Biochemist: The target is a GreA/GreB family elongation factor from Nannocystis, possibly just one domain: MSGSKVQFGAKVKILNVDSKEEQTVQIVGPEEADMKQGRIAVNSPLARALLSHDVGDEVKVMMPAGSRTFRILEISYS

The starting binder is a nanobody: QVQLQESGGGLVQTGGSLRLSCKASGRTSSINSMAWSRQAPGKQREFVASINWGKGTTYYSGSVKGRFTVSRDNAKETVYLQMNDLKPEDSAVYYCAAQVKESSGGRWRLARYWGRGTQVTVSS

Predicted complex (target, then binder):
Amino acid sequence: MSGSKVQFGAKVKILNVDSKEEQTVQIVGPEEADMKQGRIAVNSPLARALLSHDVGDEVKVMMPAGSRTFRILEISYS
Amino acid sequence: QVQLQESGGGLVQTGGSLRLSCKASGRTSSINSMAWSRQAPGKQREFVASINWGKGTTYYSGSVKGRFTVSRDNAKETVYLQMNDLKPEDSAVYYCAAQVKESSGGRWRLARYWGRGTQVTVSS
């Protein structure tokens, strides 16, 4: 099950546990980042919080507006 | 692969208390979390409370925080909702849900399973 954790290149569906809003992001290299397409740089705060976690884990991300907690709903690789 | 059975609903006076139970059966070893939602007539189903299986972390909607408590037993196959200081606005069908870890074809996800619901009616 080596592919069950969030790693570089993963598409990750996450739930904001407070707002209940869902979004899907893909972890990419810094030069491939594109927020409008949901591609986040591997070194971004959100990507670093998601890396190495499994489906169902909750991660806390510090953002300028305060901390946010996300639950990982789905992980996939193509 | 998970079946959920709610119980404990009924008629109660304003200010009263009820305790709901939800028993999970089937492939319960992969349960990630369990939750309560409710739906009043003519309204959308809304989140009430949840509890994560691993850490035991709980979450509550603002409308029930301080009045309702979600918990689980040591077997981690039953979740409870203790409802205190009930109001007419709490009247609804209460549904139990489980998020279960599943994988297929390079995709890992939480699948959601629902119970049949139990009616709670709070009279004035």

Where do they meet?

Structural biologist: The binder's CDR3 runs along the target's strand from L73 to I75, while CDR1 and CDR2 touch target G56 and E58. Numbering is sequential along each chain, not an antibody scheme. Every structure and effect here is computed rather than measured.

Biochemist: The first round mutates CDR3 with Q99R+R107L+L110H. Q99 hydrogen-bonds to target R71, R107 salt-bridges to target E74, and L110 rests against target V55, G56 and L73. In which direction does predicted binding move?

Structural biologist: Sharply downward, with no reliable pose. Charge repulsion, a lost salt bridge and a polar ring against hydrophobic residues could each contribute.

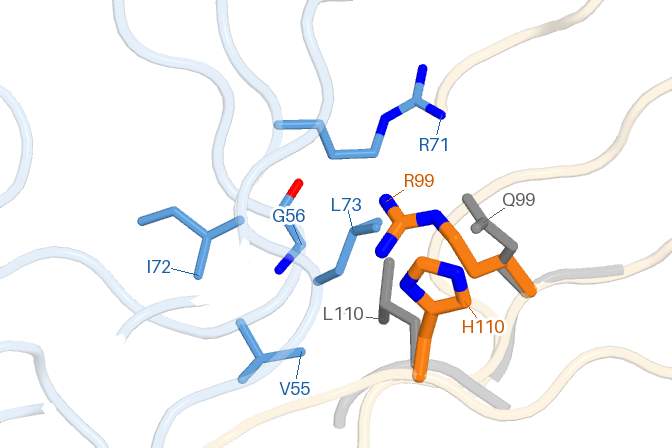
L110H and Q99R overlaid on the earlier pose near target V55, R71 and L73, with old side chains gray, new ones orange and target residues blue. Each close-up shows one of several predicted models, with close polar atoms joined by dashes; the text goes by what most predictions agree on, which may be fewer bonds.

Biochemist: Next is Q99Y+W108I+A111P. Besides Q99, this replaces W108, which lies against target G3, S4 and Y77, and A111, which has no stable contact. Does it hurt or help?

Structural biologist: It hurts predicted binding badly, leaving the placement uncertain. Isoleucine may cover too little surface, or proline may distort CDR3.

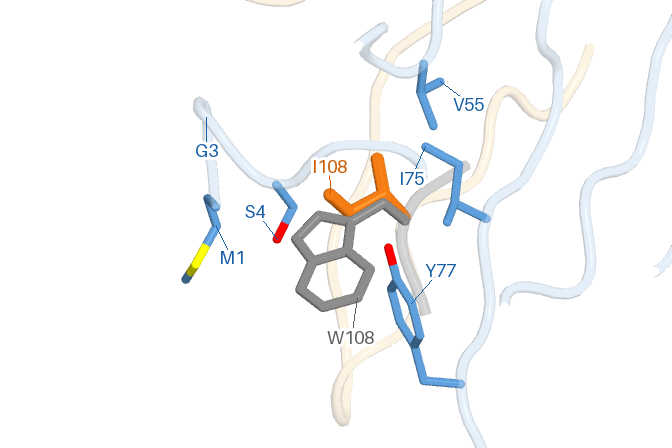
W108I near target G3, S4 and Y77.

Biochemist: In CDR2, S50 makes no steady contact and N52 grazes target E58 and R71. Would S50W+N52K+R107K, which also alters the salt-bridging residue, be preferred over the best design so far?

Structural biologist: No, the reference is predicted to bind far better. No convincing pose emerges; lysine preserves the charge at 107, but tryptophan might crowd the interface.

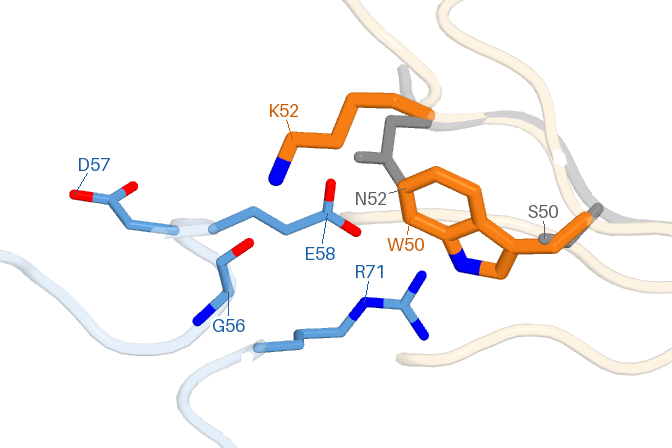
S50W and N52K overlaid on the earlier pose near target D57, E58 and R71.

Biochemist: Y59 in CDR2 leans on target E58 and hydrogen-bonds to it. Is the Y59L variant predicted to bind less well?

Structural biologist: Yes, much weaker binding is predicted, with no dependable pose. Leucine offers nothing polar, which probably suits this acidic neighbor poorly.

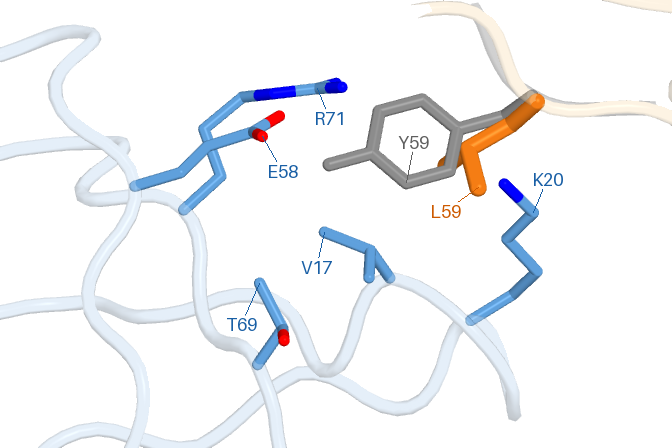
Y59L overlaid on the earlier pose near target E58 and T69.

Biochemist: W108 and L110 also form backbone hydrogen bonds with target I75 and L73, respectively. Is Y59L+W108Y+L110Y expected to hold on more tightly?

Structural biologist: Seemingly not; its predicted grip loosens, and the pose is unresolved. The drop is smaller than with Y59L alone, for reasons the contacts don't reveal.

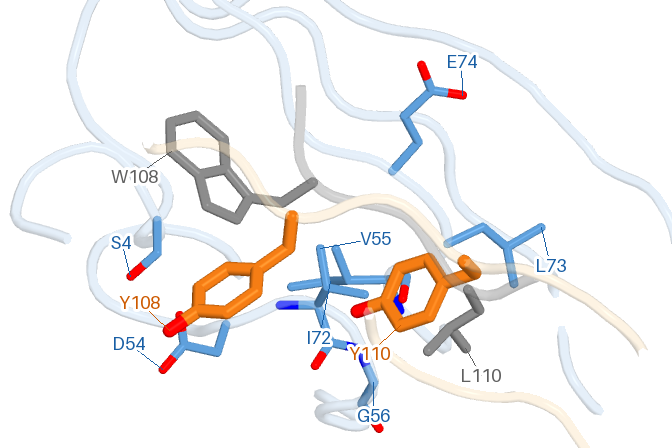
L110Y and W108Y overlaid on the earlier pose near target S4, V55 and L73.

Biochemist: N32 in CDR1 sits against target G56. Would N32L likely compromise the hold?

Structural biologist: Yes, severely, in the prediction, and the binder finds no clear placement. Glycine leaves its backbone exposed, which may call for a small polar partner.

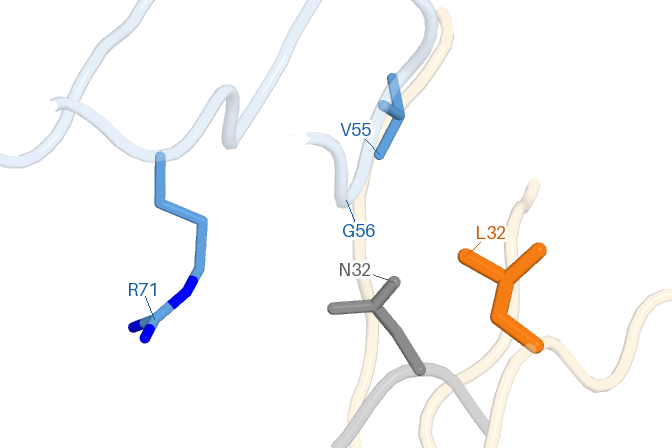
N32L near target V55 and G56.

Biochemist: G106 in CDR3 only brushes target I75, S76 and Y77. Which way does G106R push predicted binding?

Structural biologist: Upward, making this the best design so far. R106 pairs its backbone with target Y77, packs against that residue, and hydrogen-bonds to the backbones of target Y77 and S78. It probably extends the strand pairing, and replacing flexible glycine may steady the loop.

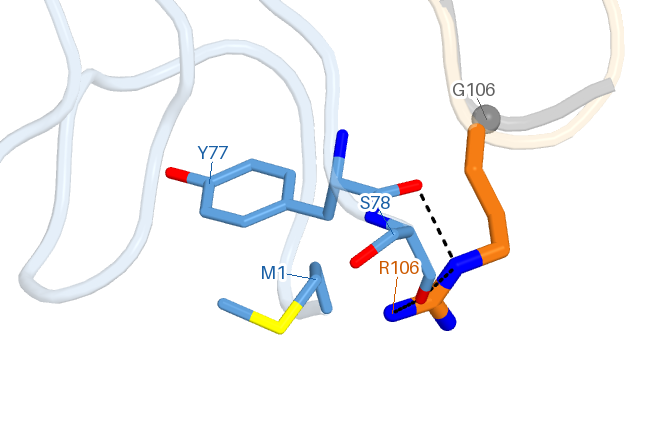
G106R near target Y77 and S78.

Biochemist: Keeping R106, the next round is N32K+R107V+W108M, at the residues touching target G56, E74 and Y77, respectively. Does that help or hurt?

Structural biologist: It hurts greatly in the model, and no pose is trustworthy. Valine cannot form the salt bridge and methionine lacks the broad ring, but the blame can't be apportioned.

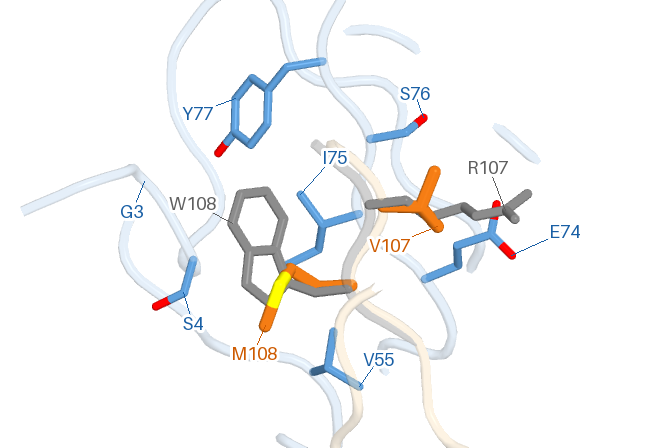
W108M and R107V near target S4, E74 and Y77.

Biochemist: Y59 now touches target V17 as well as E58, R106 holds target Y77, and R109 rests on target E74. Would Y59F+R106Y+R109G be preferred?

Structural biologist: No, the best design so far is expected to bind far better. The variant has no settled pose. Losing the hydroxyl at 59 or loosening CDR3 with glycine could matter.

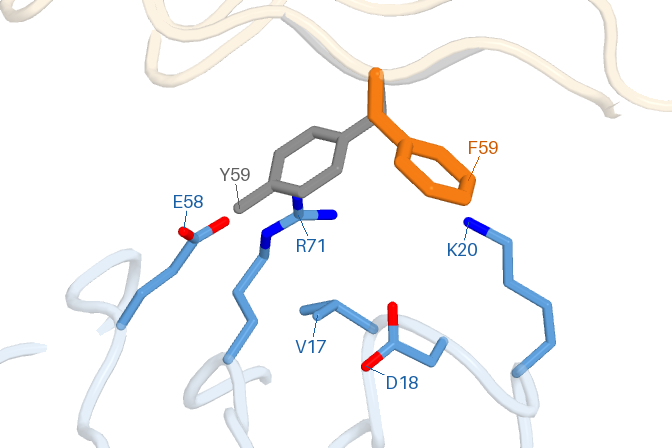
Y59F overlaid on the earlier pose near target V17 and E58.

Biochemist: S33 in CDR1 and A111 lack steady contacts, while W108 covers target G3, S4 and Y77. Is S33L+W108G+A111T expected to bind less well?

Structural biologist: Yes, its predicted binding is far weaker, without a credible pose. Removing the whole tryptophan side chain is a plausible cause, though it isn't isolated.

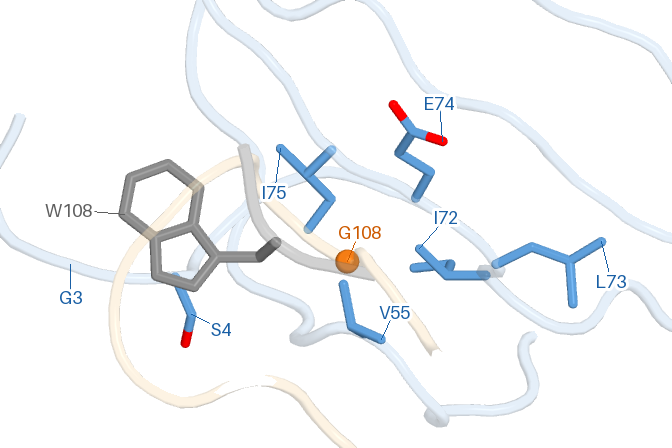
W108G overlaid on the earlier pose near target G3, S4 and I75.

Biochemist: Like S33, G54 in CDR2 has no stable contact, and Q99 now just skims target R71 and L73. Is S33T+G54R+Q99Y predicted to hold on more tightly?

Structural biologist: Seemingly yes; predicted binding improves, and it becomes the best design so far. The contacts don't explain why. None of the new residues touches the target steadily, R106 loses its bond to target S78, and L110 loses a contact with target R71.

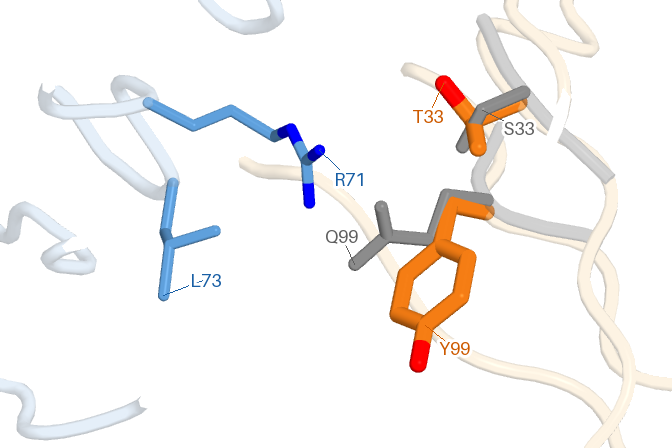
Q99Y and S33T near target R71 and L73.

Biochemist: From there, R54G+Y99Q+R106G restores three starting residues. Of those replaced, only R106 has a steady partner, target Y77. Would this compromise the hold?

Structural biologist: Yes, heavily, the model suggests. The pose shifts, and Q99 regains its hydrogen bond to target R71, but G106 only grazes the target. Losing the pairing with target Y77 probably contributes, given the earlier gain from G106R alone.

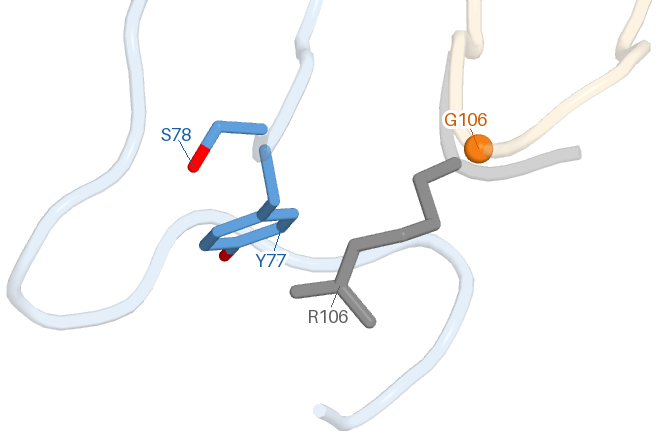
R106G near target Y77 and S78.

Biochemist: Y59 bonds to target E58, L110 contacts target V55, G56 and L73, and A111 has no regular partner. In which direction does Y59Q+L110V+A111E push computed binding?

Structural biologist: Upward in the prediction, so all three carry forward. The pose shifts: Q59 packs against target T69, V110 keeps target V55 and L73, and E111 has no steady contact. Binder F47 leaves target K20, while N32 gains hydrogen bonds to target D57 and the V55 backbone, and T33 to the G56 backbone. The smaller valine may let CDR1 settle closer, but no single mutation can be credited.

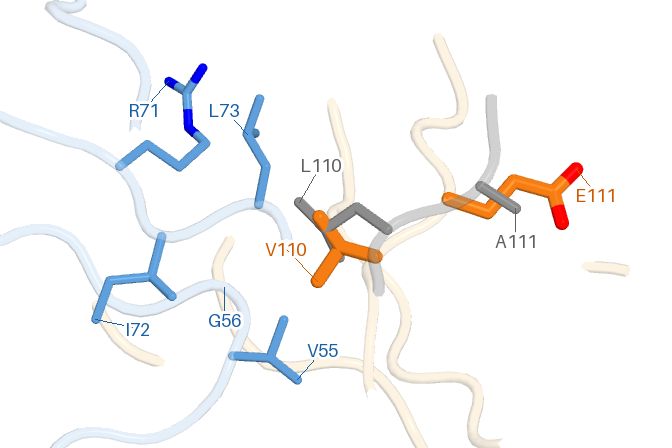
L110V and A111E near target V55, R71 and L73.

Biochemist: Now Q59 touches target T69, R106 pairs with target Y77, and W108 reaches target V55 as well. Does Q59Y+R106G+W108L hurt or help?

Structural biologist: It hurts predicted binding greatly. Y59 bonds to the target's E58 backbone, but G106 loses the pairing, and R107 stops packing on target E74. L108 keeps its backbone bond to target I75 yet misses target G3 and Y77. Releasing Y77 at two positions likely weakens this end of the interface.

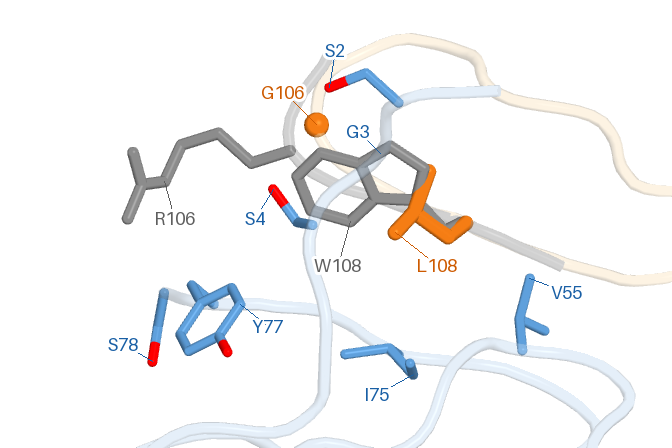
W108L and R106G near target G3, I75 and Y77.

Biochemist: R106 and W108 both touch target Y77, and V110 sits against target V55 and L73. Would R106G+W108Y+V110L be preferred?

Structural biologist: No, the best design so far is predicted to bind much better. The variant's placement is unclear. An aromatic ring at 108 seems insufficient, at least with these companion mutations.

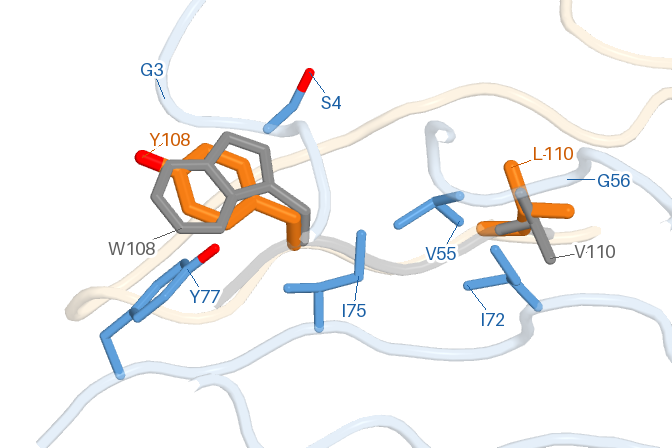
W108Y and V110L near target V55, I75 and Y77.

Biochemist: In the current pose, S50 hydrogen-bonds to target E58, Y99 bonds to and packs against target R71, and W108 keeps its patch. Would S50T+Y99S+W108I be expected to bind less well?

Structural biologist: Yes, it is predicted to bind much more weakly, with no reliable pose. Serine probably falls short of target R71, and isoleucine offers less surface than tryptophan.

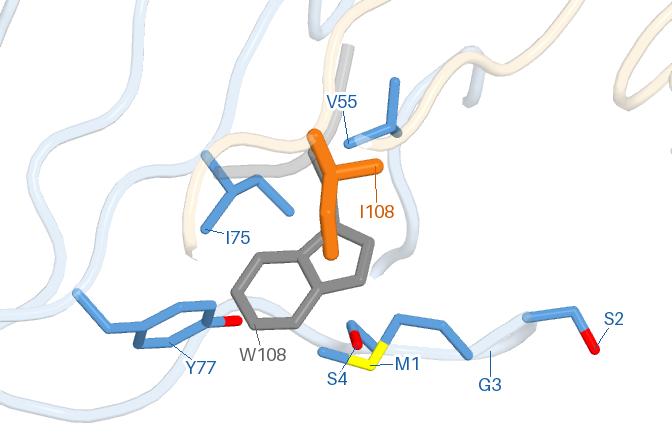
W108I near target G3, S4, V55 and Y77.

Biochemist: Which design comes out best overall?

Structural biologist: The one carrying S33T+G54R+Y59Q+Q99Y+G106R+L110V+A111E: QVQLQESGGGLVQTGGSLRLSCKASGRTSSINTMAWSRQAPGKQREFVASINWRKGTTQYSGSVKGRFTVSRDNAKETVYLQMNDLKPEDSAVYYCAAYVKESSGRRWRVERYWGRGTQVTVSS

It is predicted to bind far better than the start, with moderate confidence in the interface.

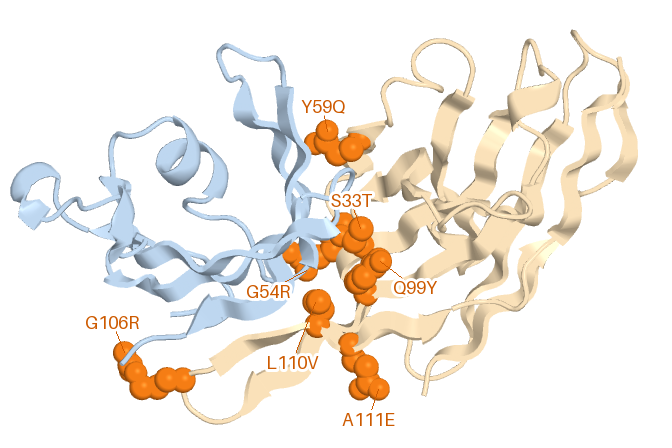
The final complex, with the target pale blue, the binder pale orange and side chains that differ from the start as orange spheres.

Biochemist: What does this target want from a binder?

Structural biologist: The predictions favor a CDR3 whose residues 106, 108 and 110 pair with the backbone of target Y77, I75 and L73. They favor arginine over glycine at 106, a positive charge at 107 for target E74, tryptophan at 108, and a compact hydrophobic residue at 110 against target V55 and L73. Every variant replacing W108 fares worse, though each has other mutations too.

Elsewhere they favor polar partners: N32 and T33 for the target's backbone around G56, S50 for target E58, N52 and K55 for target D57, and Y99 for target R71. They argue against leucine at 32 or 59, each costly alone, and suggest caution about shrinking W108 or putting glycine back at 106.